The binder covers a helical surface near the N-terminus of its target, a HigB family toxin from a type II toxin-antitoxin system of the Cyanobacteriota/Melainabacteria group. Charged and hydrophobic side chains lie close together across this patch.

Target sequence: MEIINETELHSFAKKHSNARKALANWFDITSAAAWKSFAEVRETFRSADYVKQQVVFDIGGNNIRLISSIDCAAQRVYVLEVMTHADYDRWKA

The binder is an antibody Fv with a heavy chain (HC) and a light chain (LC), each numbered sequentially.

Starting design: VH: EVQLVESGGGLVQPGGSLRLSCAASGFTVSKRHIHWVRQAPGKGLEWVASIHALFFLIYYADSVKGRFTISADTSKNTAYLQMNSLRAEDTAVYYCARGGGAYDTVNTLFYWGQGTLVTVSS VL: DIQMTQSPSSLSASVGDRVTITCRASQSISNYLAWYQQKPGKAPKLLIYSASTLQSGVPSRFSGSRSGTDFTLTISSLQPEDFATYYCQQGYTDYLTFGQGTKVEIK

Co-folded model of the target and the binder:
């Protein structure tokens, strides 16, 4: 998959040093993936969720939420926001 | 085509400084794991440092920690190794190398430059 | 720190010989082991990664195997272009370590 808007990843990793390895792992796995459906996303990331027509990844053992839009036809993942678990609870509400 | 080209090697006195460059093409340097590996004349390979600039992941061998600094400049698509307080035992050919693209191959060196020689001598 | 102990340090062999080089890790490294070939004056070249996966463009006479912390590189029928120095390398940790190398010389 081509990952779009990695600036959100970079900014979050700059501010949250404990997130760096987990975000790098997500980025490397996602870059190598060729998902054709949300079912395949869930096969790769078992905790991934489909909320408000977006795919939400649980990263770093439930500490980080990565909100994305995935275009399987274009083979692209758009990073919309990266946030803490607490901030995600407010976003979901 | 992935290519790595090292430059900046030369002769330097003990205690001196030198900056090596690793110019990358065929990929974005900040989105991959970049490694420096050195080889003293007639000796084996020794890992020196690694960087993933996008996520601020930086690691050093104990032998260089505090003296060497690895960095990357995305606008020039180039990684750097700043070497300070150089010693005779730092004399080596310095290679830059790129990790694999998969999570479990990031620390495997798939692409190598041709190396640049650093000689630390009085 | 993970030590990689490679043996032998050197060997002499003839074209057509079966050559075996071993590498032992001081602790478990899973399958995170690579083998490199280096010829004089050249950069190393990746042969095998993930203990047993052959890199693209590497001849099938090269193979790798793992038994616990013991890893083996095998050349089934040595060719003239295979006279080189071979290194193993663990990438399990973010602090990479190499074996000391094995020089394969013509007999």

All structures here are computer models, and every effect on binding is predicted from them rather than measured. Each variant is built on the working design, the best so far, and compared with it.

Problem: What does HC L57M do in CDR-H2?

Solution: It is predicted to weaken binding. Leu57 rests against the target's Arg20 and Lys21, and methionine keeps that contact while also reaching Ala24. The extra reach brings no benefit, perhaps because a flexible chain costs more to hold in place than branched leucine. Leu57 stays.

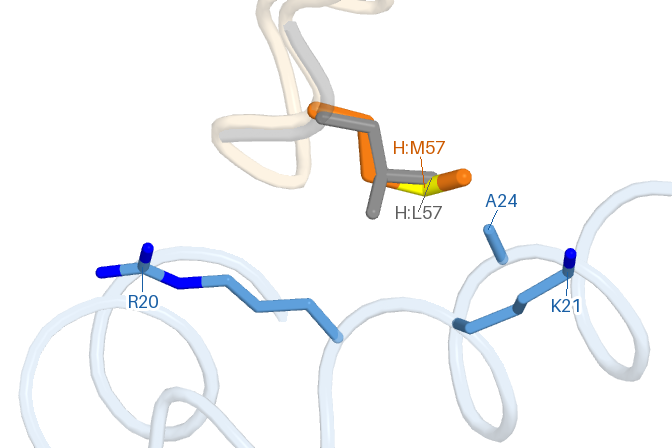
HC L57M beside target Arg20, Lys21 and Ala24, with the old side chain gray, the new one orange and target residues blue. In every panel, a dashed line is a polar contact in that particular model; the text counts only contacts that most of the models share.

Problem: How do HC H33R in CDR-H1 and I58T in CDR-H2 fare together?

Solution: Predicted affinity is higher. His33 only grazes the target's Asp28, and neither Arg33 nor either residue at 58 makes lasting contact. Elsewhere, HC Tyr59 now meets target Lys21 and HC Val106 meets Asp28. The effect may therefore be indirect, and neither mutation can take sole credit. Both enter the working design.

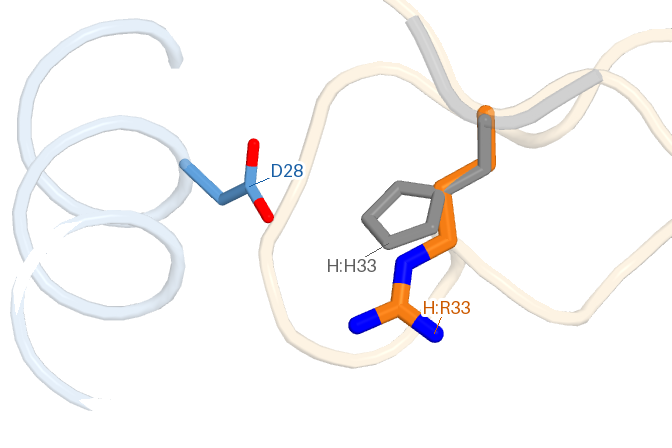
HC H33R with target Asp28.

Problem: What follows from pairing HC F55Y in CDR-H2 with V106R in CDR-H3?

Solution: The variant is predicted to bind far worse, and its position on the target becomes uncertain. Phe55 normally sits among the target's hydrophobic Leu9, Leu23, Ala24 and Phe27, while Val106 touches Asp28. Burying a hydroxyl in that patch could be costly, but the long, charged arginine may also be responsible. Neither is kept.

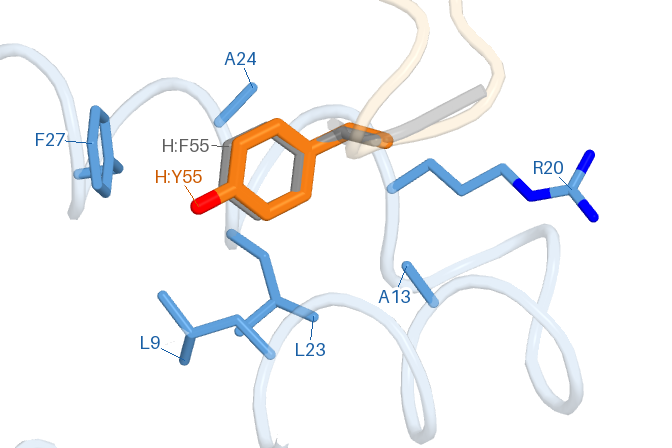
HC F55Y amid target Leu9, Ala13, Arg20, Leu23, Ala24 and Phe27.

Problem: What about HC V106Y on its own?

Solution: The modelled interaction gets weaker. Tyrosine lies against target Asp28 just as valine does, so the contacts leave the loss unexplained. A compact side chain may simply fit better here, and Val106 remains.

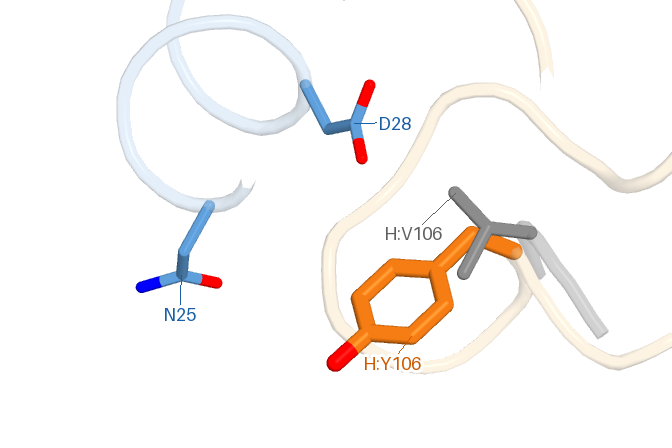
HC V106Y near target Asn25 and Asp28.

Problem: How does CDR-H3 respond to HC A102G with Y103D?

Solution: The pair is predicted to strengthen binding, and both mutations are carried forward. Position 102 still only brushes the target's Asp28 and Ala32, and Asp103 touches Ile29 as tyrosine does. Smaller residues might let the loop settle more easily, though the contacts reveal neither the cause nor which mutation matters.

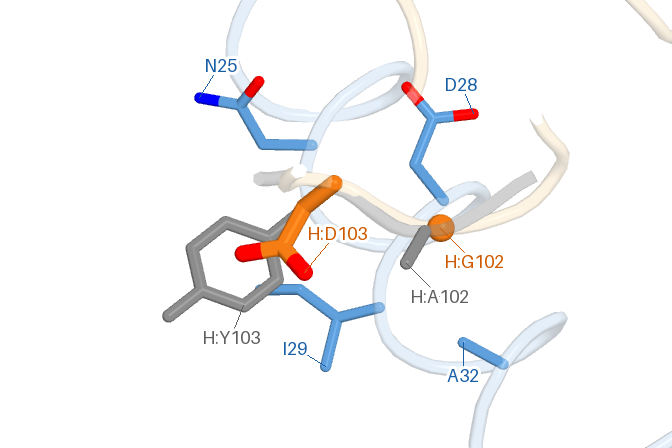
HC A102G and Y103D with target Asn25, Asp28, Ile29 and Ala32.

Problem: What is the effect of HC K31M in CDR-H1?

Solution: It is predicted to be neutral. Lys31 lies against the target's Glu6 and Phe27 and forms a salt bridge with Glu6. Methionine gives up the bridge but still touches both residues, suggesting that a long nonpolar stretch can serve as well as the charge pair. The working design keeps lysine.

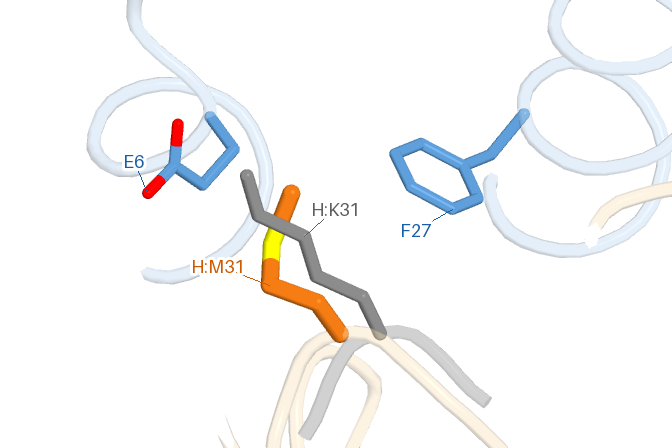
HC K31M beside target Glu6 and Phe27.

Problem: What happens with HC G102R and D103Y in CDR-H3?

Solution: Predicted affinity is lower, so neither is adopted. Arg102 makes firmer contact with target Ala32 than glycine does, and the restored Tyr103 meets Ile29 as aspartate does. The loss is not evident from these contacts, although the added bulk may strain the loop.

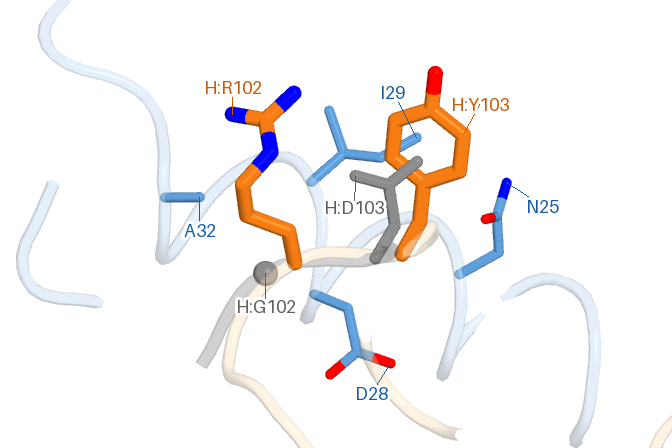
HC G102R and D103Y with target Asn25, Asp28, Ile29 and Ala32.

Problem: How does HC H52Y play out in CDR-H2?

Solution: This mutation is predicted to be beneficial. His52 only skims the target's Ala24, Phe27 and Asp28. Tyrosine settles against Ala24 and Asp28 and hydrogen-bonds to the latter. Its longer ring, tipped with a hydroxyl, seems well suited to covering a small nonpolar residue while reaching a carboxylate. Tyr52 joins the working design.

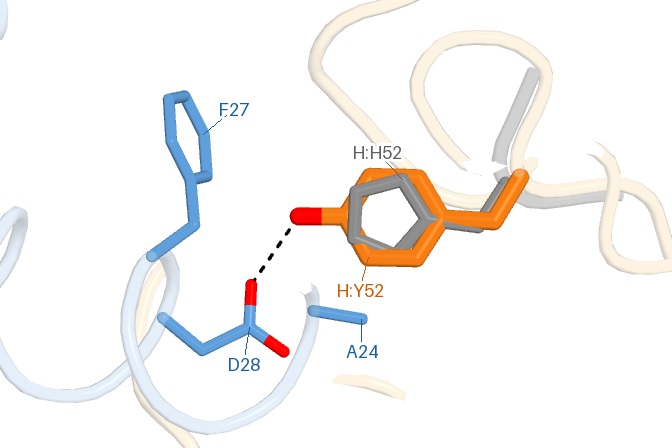
HC H52Y facing target Ala24, Phe27 and Asp28.

Problem: What comes of HC Y52V with L54H, both in CDR-H2?

Solution: The modelled interaction gets much weaker, with no reliable placement of the binder. Valine cannot supply Tyr52's hydrogen bond to target Asp28. Leu54 normally nestles against the target's Glu6, His10 and Phe27, with a backbone hydrogen bond to His10, and polar histidine may fit there poorly. Either mutation could be responsible, and both are dropped.

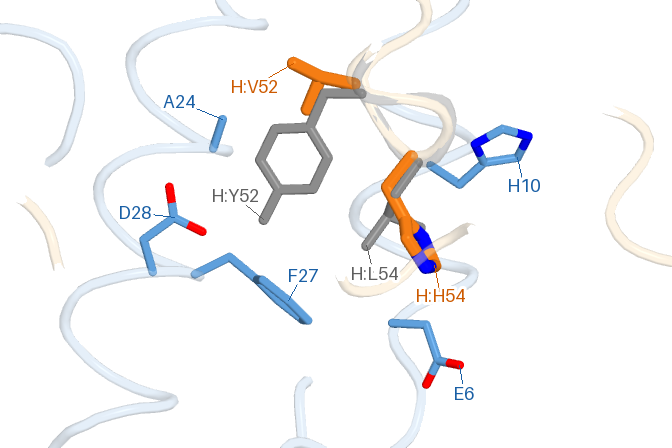
HC Y52V and L54H, laid onto the earlier design's pose, with target Glu6, His10, Ala24, Phe27 and Asp28.

Problem: Where does combining HC A53H in CDR-H2 with D103K in CDR-H3 lead?

Solution: Predicted affinity is essentially unchanged. Like alanine, His53 hardly reaches target His10. Lys103 keeps the Ile29 contact and adds Asn25. Unless the two effects cancel, position 103 does not appear to need a negative charge. The working design stays as it is.

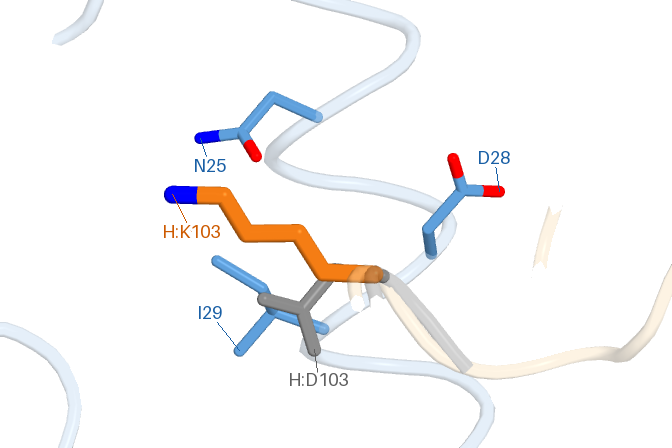
HC D103K near target Asn25, Asp28 and Ile29.

Problem: What do HC Y52S and L57T do to CDR-H2?

Solution: They are predicted to weaken binding sharply, leaving no dependable model of the complex. Serine has a hydroxyl but probably lacks tyrosine's reach to target Asp28, and threonine offers less nonpolar surface than leucine to Arg20 and Lys21. Their separate effects are unknown, and neither is retained.

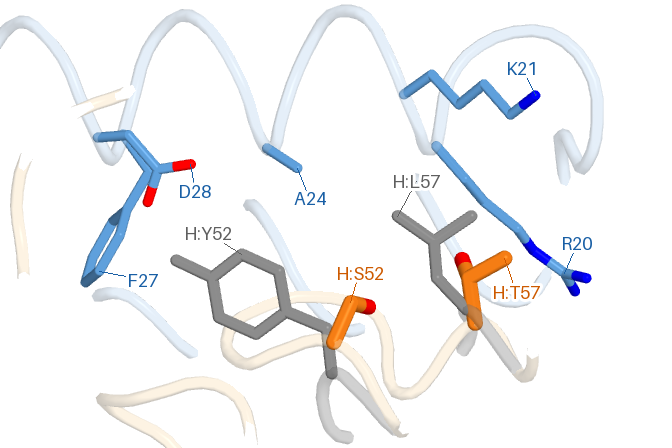
HC Y52S and L57T, laid onto the earlier design's pose, with target Arg20, Lys21, Ala24, Phe27 and Asp28.

Problem: How does HC F56Q fare in CDR-H2?

Solution: This variant is predicted to bind worse. Phe56 lies across the target's His10, Ala13, Lys14 and Arg20. Glutamine still touches Lys14 and Arg20, and hydrogen-bonds to His10 and the Lys14 backbone. However, it loses Ala13, and HC Lys31 loses contact with target Phe27. The new bonds apparently do not repay the lost hydrophobic contact, so Phe56 stays.

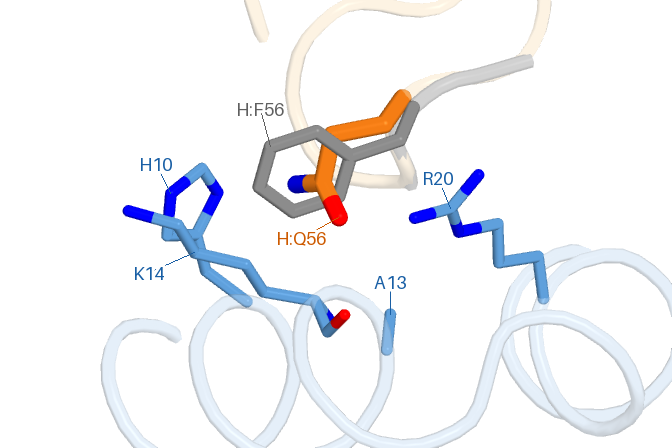
HC F56Q among target His10, Ala13, Lys14 and Arg20.

Problem: And HC F56L at the same position?

Solution: The swap is predicted to be neutral. Leucine preserves the contacts with target His10, Ala13, Lys14 and Arg20, although HC Leu54 no longer rests against His10. Set beside glutamine, this suggests that the site needs hydrophobic bulk, which need not be aromatic. Phenylalanine is retained.

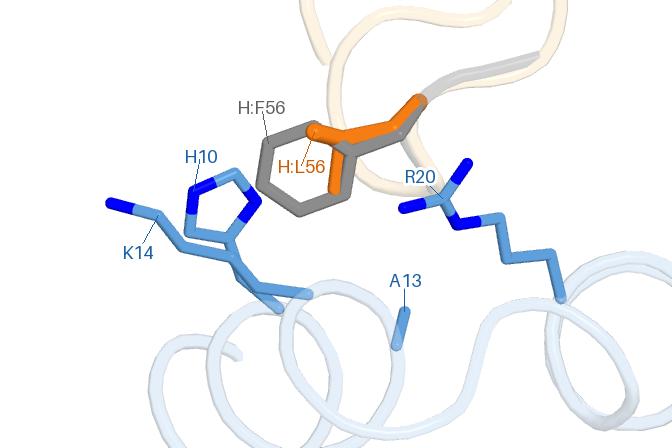
HC F56L among target His10, Ala13, Lys14 and Arg20.

Problem: What results from HC Y52H together with D103K?

Solution: The combination is predicted to be deleterious and is set aside. His52 hydrogen-bonds to target Asp28 but lacks tyrosine's close fit against Ala24 and Asp28, while Lys103 still touches Ile29. Since D103K appeared earlier in a neutral pair, position 52 is the likelier cause, implying that the hydrogen bond alone is not enough.

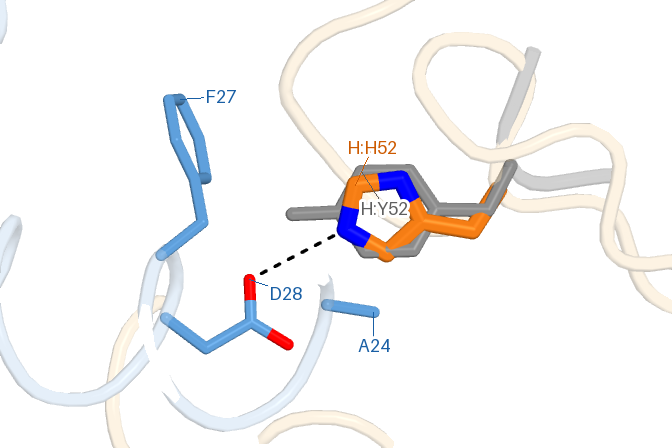
HC Y52H facing target Ala24, Phe27 and Asp28.

Problem: What is the outcome of HC F56G with D103Y?

Solution: Predicted affinity is much lower. Glycine reduces Phe56's broad contact to a faint touch on target Arg20, and HC Leu54 no longer lies against His10. Tyr103 adds Asp28 to its Ile29 contact. The emptied space at 56 is a plausible cause, though Tyr103 may contribute. Neither mutation is kept.

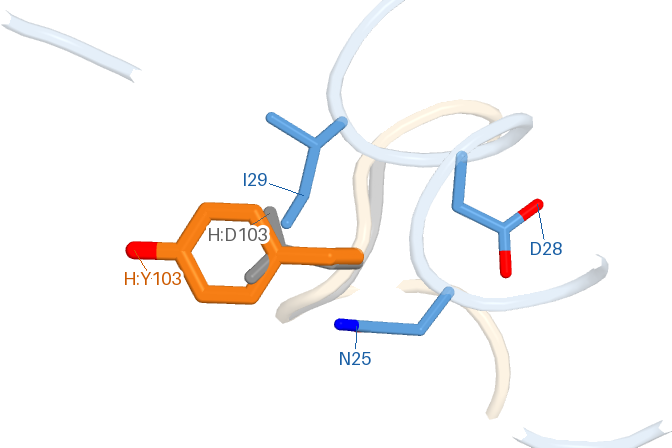
HC D103Y near target Asn25, Asp28 and Ile29.

The best design overall carries HC H33R, H52Y, I58T, A102G and Y103D, with the LC unchanged. It is predicted to bind far better than the start, and its interface is modelled with confidence.

Final design: VH: EVQLVESGGGLVQPGGSLRLSCAASGFTVSKRRIHWVRQAPGKGLEWVASIYALFFLTYYADSVKGRFTISADTSKNTAYLQMNSLRAEDTAVYYCARGGGGDDTVNTLFYWGQGTLVTVSS VL: DIQMTQSPSSLSASVGDRVTITCRASQSISNYLAWYQQKPGKAPKLLIYSASTLQSGVPSRFSGSRSGTDFTLTISSLQPEDFATYYCQQGYTDYLTFGQGTKVEIK

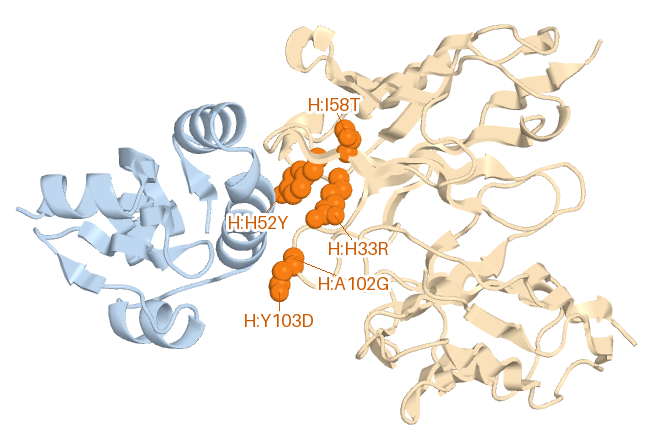
The final complex, with the target pale blue, the binder pale orange and side chains that differ from the start as orange spheres.

For this target, the predictions favor an interface carried by a largely hydrophobic HC CDR-H2. Tyr52 covers target Ala24 and hydrogen-bonds to Asp28, Leu54 meets Glu6, His10 and Phe27, and Phe55 occupies the patch formed by Leu9, Leu23, Ala24 and Phe27. The case for keeping Leu54 and Phe55 rests on their contacts and on paired mutations. Position 56 suits phenylalanine or leucine, and 57 prefers leucine against Arg20 and Lys21, with Tyr59 also touching Lys21.

Around that core, HC position 31 accepts lysine or methionine, and 106 favors compact valine. Gly102 with Asp103 is favored as a pair, as is Arg33 with Thr58, although the latter two make no steady contact. The predictions argue against shrinking Tyr52, making the hydrophobic CDR-H2 residues small or polar, and adding bulk at 106 or at 102 and 103 together. Extra contacts or hydrogen bonds do not by themselves raise predicted affinity.